Engineer: The target is NrdH-redoxin from Actinomycetes: MTLIRKPGCHLCDDAGAVVERVCAEVGAAWEERDITQDEELHRTYWEQIPVVLVDGVQHTFWRVDPDRLRRALTG

The starting antibody Fv, numbered sequentially along each chain, is: VH: QVQLVQSGSEVKKPGASVTVSCKASGYTFTDGYMHWVRQAPGQGLEWIGWIDIDDGDTNYGQKFEDRVSMTRETSISTAYMELRSLRSDDTAVYYCLTRMIDGEEYEAYWGQGTLVTVSS VL: DIQMTQSPSTLSASVGDRVTITCRASQTIDDYLAWYQQKPGKAPNILIYKASNLANGVPARFSGGGSGTEFTLTISGLQPDDFATYYCQQYYNTTLTFGQGTKVEIK

Modelled complex:
């Protein structure tokens, strides 16, 4: 699972807290990607951040529903 | 309820500057960007630029880069756009605009507009 | 800057008509396109984002299509409330641009 974000983003912090909690509950690995360090990520996601990818596929953007994320990771 | 409330209309002379304010309420002001867009009488919409409210980073349209400054004051949830060296063709309604996403929804909220008249 | 060109500039139509507005970009913008509706004396309202997604509360008679450089806004079964000016707007990069607008008038 990948969380695409930028530094200093409050919505990204909120999404990160949900992702961390849910991934810990289900035993899923996850990583963060910073759009300020990658021009292609920036072009793709700059106004949509934060973005959650599950197995490389966009699951949601901006806000994360923990139940929906849990189902995506376990189904 | 998200609201963007702008400062009142302005009348300016060529060569002067104007600052339009945009006070935000009903959401976390620092979560997003504030865009500024103008519309001259009888004309279309013209994007001026944006400011990232969190860090104050800005991006201006090429036409405005030398004359515009965008700032914010987070303690009063207010964004500002200053346009300098005014000309008669800067006469327009100036809008602030924020976009926010709440889960599955994409929403755009506009201020009521501020008429700036530059008499030449 | 990416240039956005709309056609037609003005369109006359009747209630119940199907109308299509076209927007062309000077370079590929993939599907990073929004459509706005504006009525006189009012701020614009978003209709469509990401070329084809309806914004919250937008009636199903509005639809968006296209990708790359050619895009359409279609209104199926035009209503009295739909007589307005419509703008496309690209957000492929962080330098945003609007089309010049299409006014939909009552015939």
């Amino acid at each position: 699972m990948t969380l695409i974000r930028k530094p200093g983003c409050h919505l990204c912090d909120d999404a990160g807290a949900v992702v961390e909690r849910v991934c810990a509950e289900v035993g899923a690995a996850w990583e963060e990607r910073d759009i300020t360090q990658d021009e292609e990520l920036h072009r793709t996601y700059w106004e949509q951040i934060p973005v959650v990818l599950v197995d490389g596929v966009q699951h949601t953007f901006w806000r994360v529903d923990p139940d929906r994320l849990r189902r995506a990771l376990t189904g | 309820q998200v609201q963007l409330v702008q400062s009142g209309s302005e009348v300016k002379k060529p060569g002067a500057s104007v600052t339009v304010s945009c006070k935000a309420s009903g959401y976390t002001f620092t979560d997003g960007y504030m865009h500024w867009v103008r519309q001259a009488p009888g004309q279309g919409l013209e994007w001026i630029g944006w400011i990232d409210i969190d860090d104050g980073d800005t991006n201006y349209g090429q036409k405005f880069e030398d004359r515009v400054s965008m700032t914010r004051e987070t303690s009063i949830s207010t964004a500002y756009m200053e346009l300098r060296s005014l000309r008669s063709d800067d006469t327009a309604v100036y809008y602030c605009l924020t976009r926010m996403i709440d889960g599955e929804e994409y929403e755009a909220y506009w201020g009521q507009g501020t008429l700036v008249t530059v008499s030449s | 800057d990416i240039q956005m060109t709309q056609s037609p500039s003005t369109l006359s139509a009747s209630v119940g008509d199907r109308v299509t507005i076209t927007c062309r970009a000077s370079q590929t913008i993939d599907d990073y396109l929004a459509w706005y509706q504006q009525k006189p004396g009012k701020a614009p309202n978003i209709l469509i984002y990401k070329a084809s997604n309806l914004a919250n509360g937008v009636p199903a008679r509005f639809s968006g299509g296209g990708s790359g450089t050619e895009f359409t806004l279609t209104i199926s079964g035009l209503q009295p409330d739909d007589f307005a000016t419509y703008y496309c707007q690209q957000y492929y990069n962080t330098t945003l641009t609007f089309g010049q607008g299409t006014k939909v008038e009552i015939k």

Analyst: All structures and changes in binding here are computed, and none is confirmed by measurement.

Engineer: How does the first round, VH M100Y/VL T94D, fare?

Analyst: It ranks higher and becomes the running best. The starting design has no reliable placement on the target, but now Tyr100 in CDR-H3 lies against the target's Phe61 and Trp62, and Asp94 in CDR-L3 against its His42 and Trp46. An aromatic ring plausibly suits that aromatic patch, though either swap could be responsible.

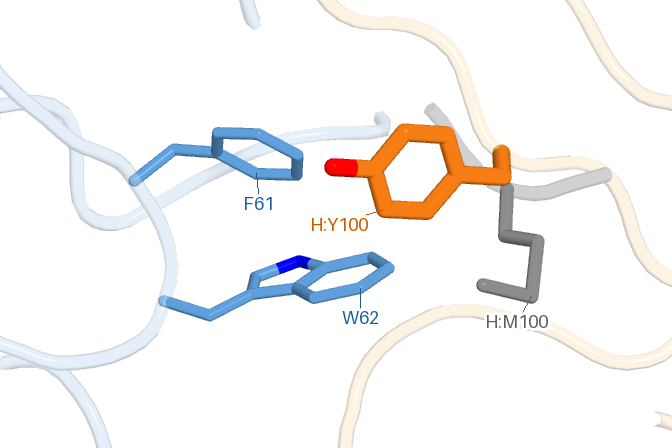
VH M100Y beside target Phe61 and Trp62, with the old binder laid onto the new pose, the old side chain gray, the new one orange and the target blue. The close-ups each come from a single predicted structure, whose polar contacts are dashed; only those that persist from model to model count as bonds in the text.

Engineer: What about VH Y33W/VL Y92F?

Analyst: That ranks far lower, with no dependable pose. Tyr33 in CDR-H1 had hydrogen-bonded to the target's Lys6 and the backbone of its Trp46, while resting against Trp46 and Glu47. Tyr92 in CDR-L3 had held the target's Arg43 through packing and hydrogen bonds. Both swaps remove a hydroxyl, so either could cost a polar contact.

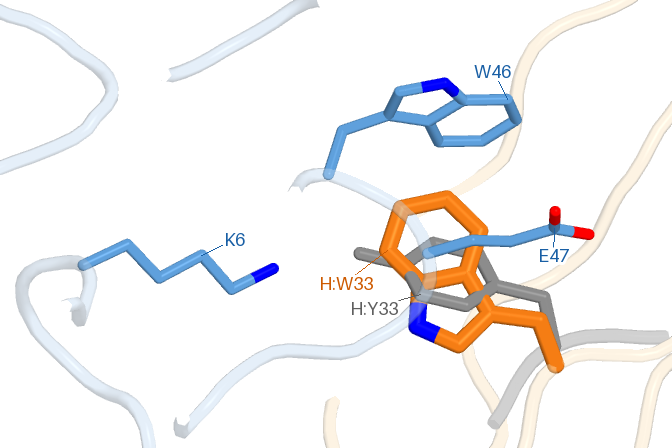
VH Y33W with target Lys6, Trp46 and Glu47.

Engineer: And VH G32N/VL Y92F?

Analyst: The pair is predicted to be very harmful, and the pose is again uncertain. Gly32 in CDR-H1 had only grazed the target's Glu47 and Trp62. Suspicion falls on the shared Y92F, since phenylalanine keeps the ring but cannot hydrogen-bond to Arg43 through its side chain.

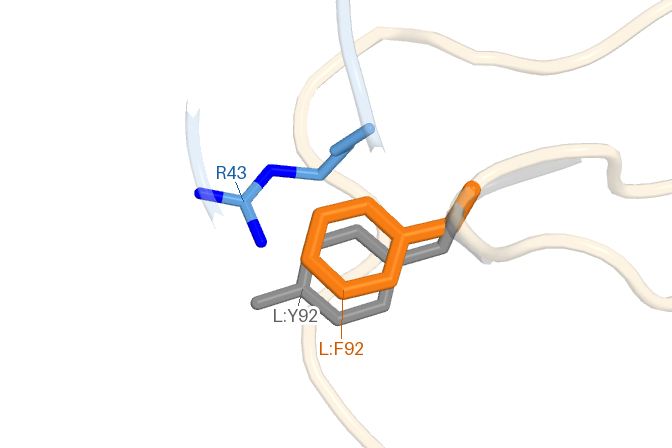
VL Y92F with target Arg43.

Engineer: What does VH D52Q/D54I do in CDR-H2?

Analyst: It comes out far behind in the prediction, without a credible placement. Asp52 had formed a salt bridge with the target's Lys6. Asp54 had hydrogen-bonded to the backbone of the target's His10 and Leu11, at the start of a helix. Exposed backbone NH groups there generally welcome a carboxylate, which isoleucine cannot imitate.

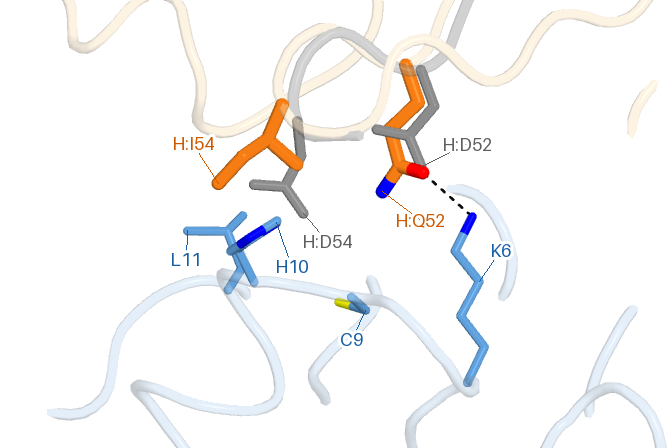
VH D52Q/D54I with target Lys6, Cys9, His10 and Leu11.

Engineer: How about VH Y33D/D54G?

Analyst: That is computed to be strongly unfavorable, and no clear pose emerges. Aspartate at VH 33 gives up the ring that met the target's Trp46 and would bring a negative charge near its Glu47. Glycine at VH 54 has no side chain to offer the helix. Either could explain the drop.

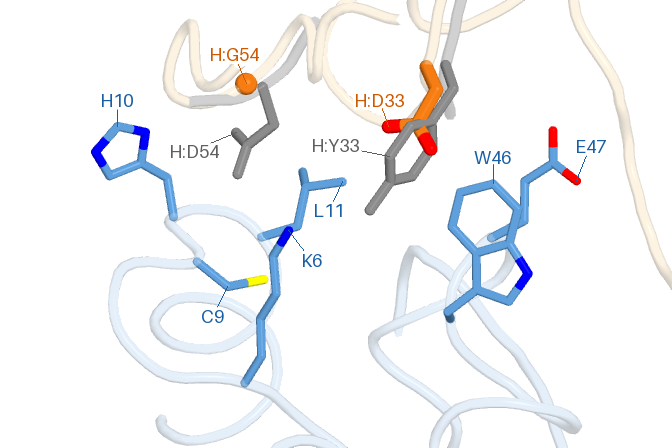
VH Y33D/D54G laid onto the earlier pose, with target Lys6, His10, Leu11, Trp46 and Glu47.

Engineer: What happens with VH Y33W/D52H?

Analyst: It ranks far higher and becomes the running best. Trp33 gives up tyrosine's hydrogen bonds but spreads across the target's Trp46, Glu47, Ile49 and Trp62. His52 replaces the salt bridge to Lys6 with a hydrogen bond and packing. Elsewhere, VH Asp31 gains a backbone hydrogen bond to Trp62, and VL Asp94 a hydrogen bond to His42.

Engineer: Why does Y33W fare differently from round two?

Analyst: Its partner differs. Y92F may have caused the earlier drop, or tryptophan may need His52 beside it to look after Lys6. The broader hydrophobic contact is a plausible benefit, but the credit belongs to the pair.

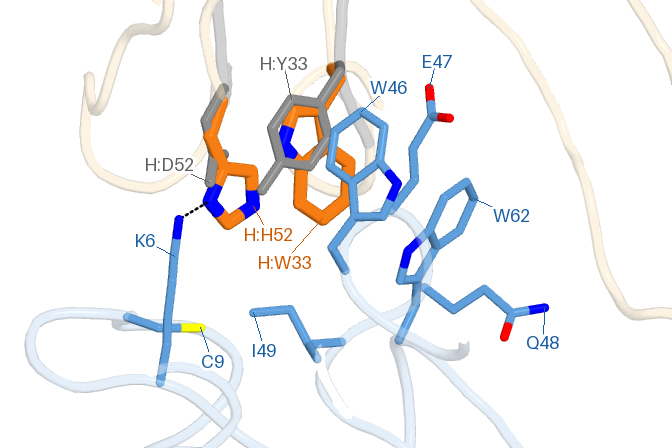
VH Y33W/D52H with target Lys6, Trp46, Glu47, Ile49 and Trp62.

Engineer: What comes of VH D54G/D102G?

Analyst: It ranks far lower, although a pose survives. Gly54 loses the hydrogen bonds to the target's helix and just brushes His10, while Gly102 in CDR-H3 loses the contact with Phe61. Hydrogen bonds from VH Ile101 to Gln48 and VL Asp94 to His42 also go, as does VH His52's packing against Lys6. New contacts from VH Asp31 to Leu11 and VH Tyr100 to Glu47 and Gln48 apparently cannot compensate.

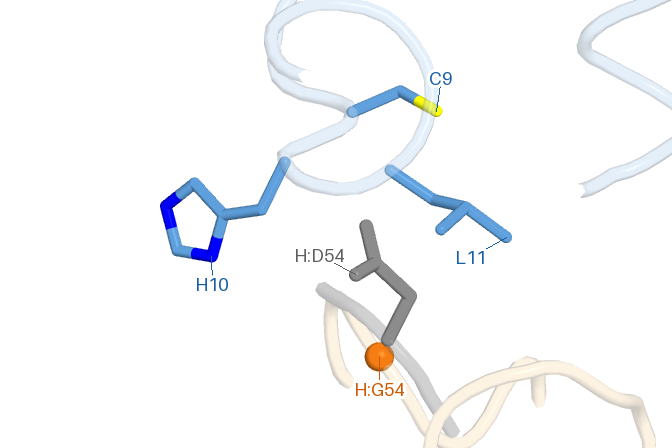
VH D54G with target Cys9, His10 and Leu11.

Engineer: And VH D31Q/D55F?

Analyst: The prediction puts it far behind, with no trustworthy pose. Asp31 in CDR-H1 had a salt bridge to the target's Arg63 besides its contacts with Trp62, and Asp55 in CDR-H2 had one to Lys6. Neutral replacements can form neither, and phenylalanine adds bulk at a charged site.

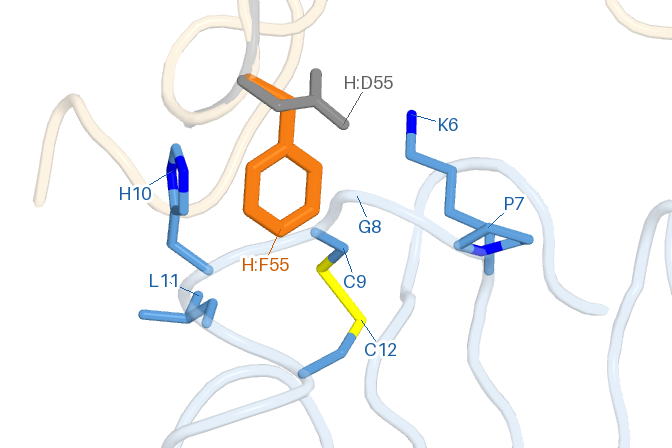
VH D55F laid onto the earlier pose, with the target stretch from Lys6 to Cys12.

Engineer: Where does VH D31N/D54I land?

Analyst: Far lower in the ranking, and its placement is unresolved. Asparagine keeps the size of VH Asp31 but not the charge that paired with the target's Arg63. Isoleucine again puts hydrocarbon where the backbone of His10 and Leu11 had a polar partner.

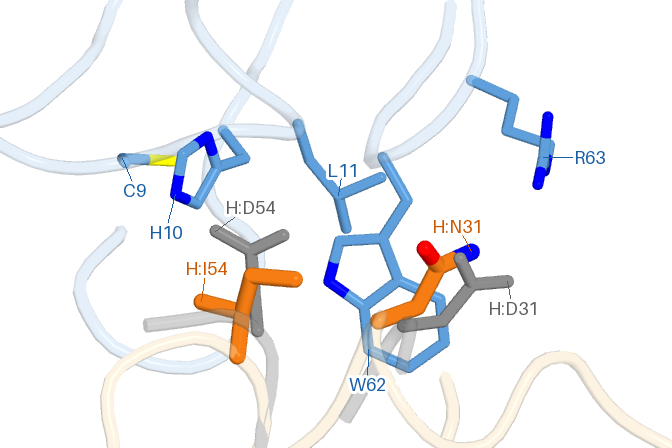
VH D31N/D54I with target His10, Leu11, Trp62 and Arg63.

Engineer: What about VH D54N/VL D94L?

Analyst: It is predicted to be very harmful, leaving the pose in doubt. Asparagine can still hydrogen-bond, so charge itself may matter at the start of the target's helix. However, leucine also removes the side chain through which VL Asp94 could hydrogen-bond to the target's His42, so the cause is ambiguous.

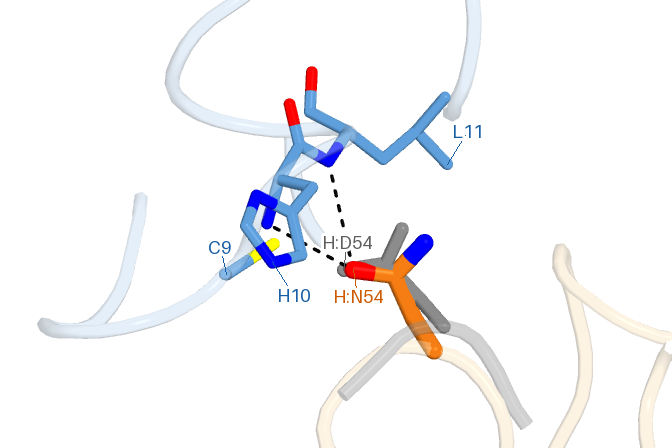
VH D54N with target Cys9, His10 and Leu11.

Engineer: How does VH D31E/VL N93I compare?

Analyst: It comes out behind in the prediction. Glu31 keeps the salt bridge to the target's Arg63 and the contacts with Trp62, and also reaches Leu11. In CDR-L3, Asn93 had only skimmed Trp46, and Ile93 makes no lasting contact. These small differences do not explain the decline.

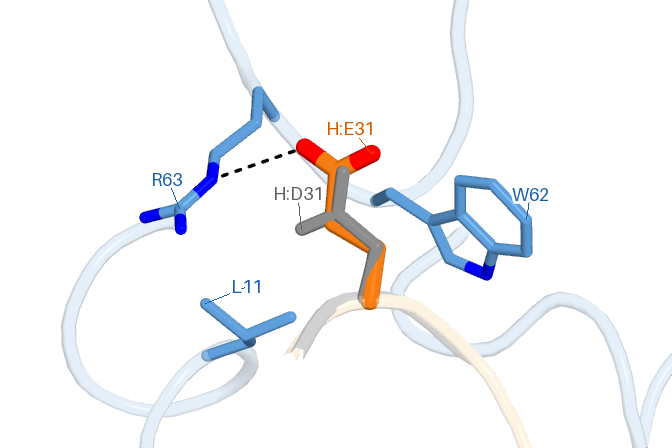
VH D31E with target Leu11, Trp62 and Arg63.

Engineer: And VH H35Y/D57Y?

Analyst: That ranks far lower and yields no convincing pose. His35 in CDR-H1 had hydrogen-bonded to the target's Glu47, and Asp57 in CDR-H2 had formed another salt bridge with Lys6. Tyrosine removes the charge at 57 and may be too large at either position.

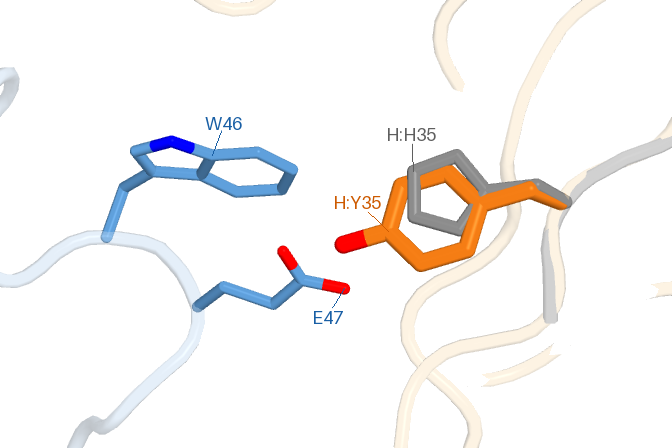
VH H35Y laid onto the earlier pose, with target Trp46 and Glu47.

Engineer: What does VH D31N/D54G give?

Analyst: It is computed to be highly unfavorable, with no settled placement. The binder loses the carboxylates facing both the target's Arg63 and its His10 and Leu11. D54G kept a pose when paired with D102G, which hints that the charge at VH 31 helps position the binder.

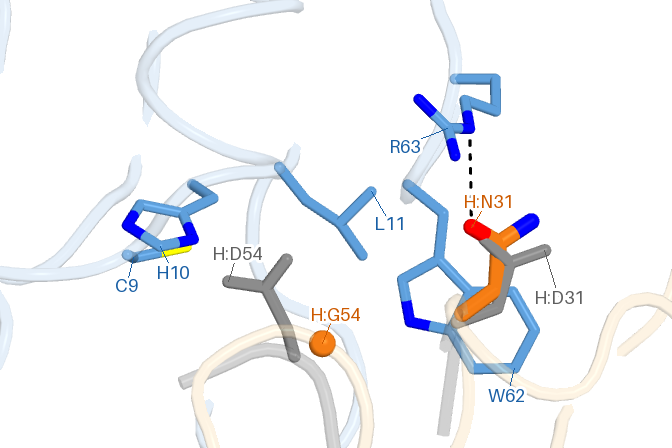
VH D31N/D54G with target His10, Leu11, Trp62 and Arg63.

Engineer: How about VH G32N/D57E?

Analyst: It is predicted to be helpful and becomes the running best. Asn32 rests against the target's Trp62, which glycine had hardly reached, and Glu57 preserves the salt bridge to Lys6. VL Asp94 loses its hydrogen bond to His42, so that bond seems dispensable. The fuller contact with Trp62 may explain the gain, though neither swap is isolated. The result also adds to the suspicion of Y92F in round three.

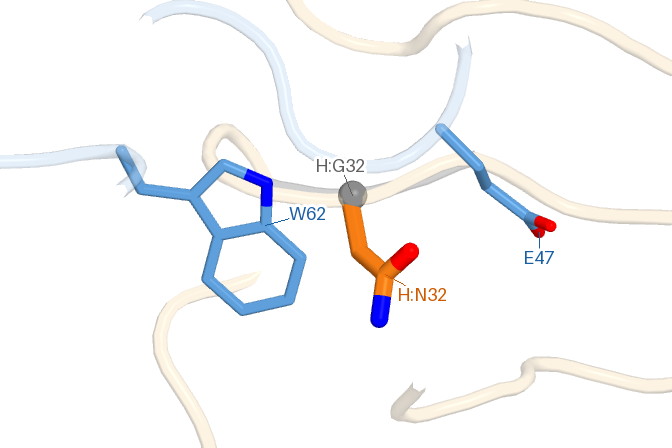
VH G32N with target Glu47 and Trp62.

Engineer: What happens with VH R99N/VL Y92W?

Analyst: It comes out far behind in the prediction, and the pose becomes unreliable. Arg99 in CDR-H3 had lain against the target's Glu47 and formed a salt bridge with it, which short, neutral asparagine cannot do. Tryptophan at VL 92 is bulkier than tyrosine and lacks its hydroxyl for the target's Arg43. Both are plausible costs.

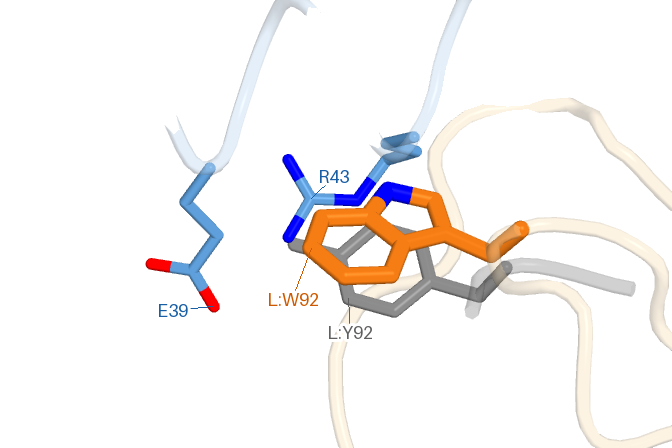
VL Y92W laid onto the earlier pose, with target Glu39 and Arg43.

Engineer: Which design is best overall?

Analyst: The one from round fourteen, carrying VH G32N/Y33W/D52H/D57E/M100Y and VL T94D. It ranks far higher than the start, and its interface is predicted with confidence. Its sequence is: VH: QVQLVQSGSEVKKPGASVTVSCKASGYTFTDNWMHWVRQAPGQGLEWIGWIHIDDGETNYGQKFEDRVSMTRETSISTAYMELRSLRSDDTAVYYCLTRYIDGEEYEAYWGQGTLVTVSS VL: DIQMTQSPSTLSASVGDRVTITCRASQTIDDYLAWYQQKPGKAPNILIYKASNLANGVPARFSGGGSGTEFTLTISGLQPDDFATYYCQQYYNDTLTFGQGTKVEIK

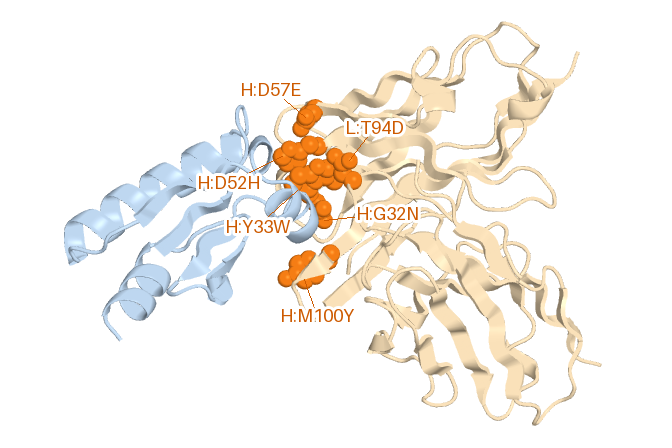
The whole final complex, with the target pale blue, the binder pale orange and the side chains that differ from the start as orange spheres.

Engineer: So what does this target want from a binder?

Analyst: The predictions favor an aromatic center surrounded by matched charges. VH Trp33 covers the target's Trp46, Glu47 and Ile49, with VH Trp50 also against Trp46. VH Tyr100 meets Phe61 and Trp62, supported by VH Asp102 and Asn32 respectively, and the backbone of VH Ile101 bonds to Gln48.

Around them, the target's Lys6 is best served by acids at VH 55 and 57 together with His52, and its Arg63 by an acid at VH 31. Its Glu47 pairs with VH Arg99 and His35, and the helix start at His10 and Leu11 with VH Asp54. On the light chain, Tyr92 and Tyr32 hold the target's Arg43, while Asp94 sits against His42 and Trp46.

The predictions disfavor replacing VH Asp54 or VL Tyr92, removing the charges at VH 31, 55, 57 or 99, and putting bulky rings at those polar sites. Every swap came with a partner, so these preferences are inferences, best supported at VH 54, VH 31 and VL 92, where different replacements repeatedly rank lower.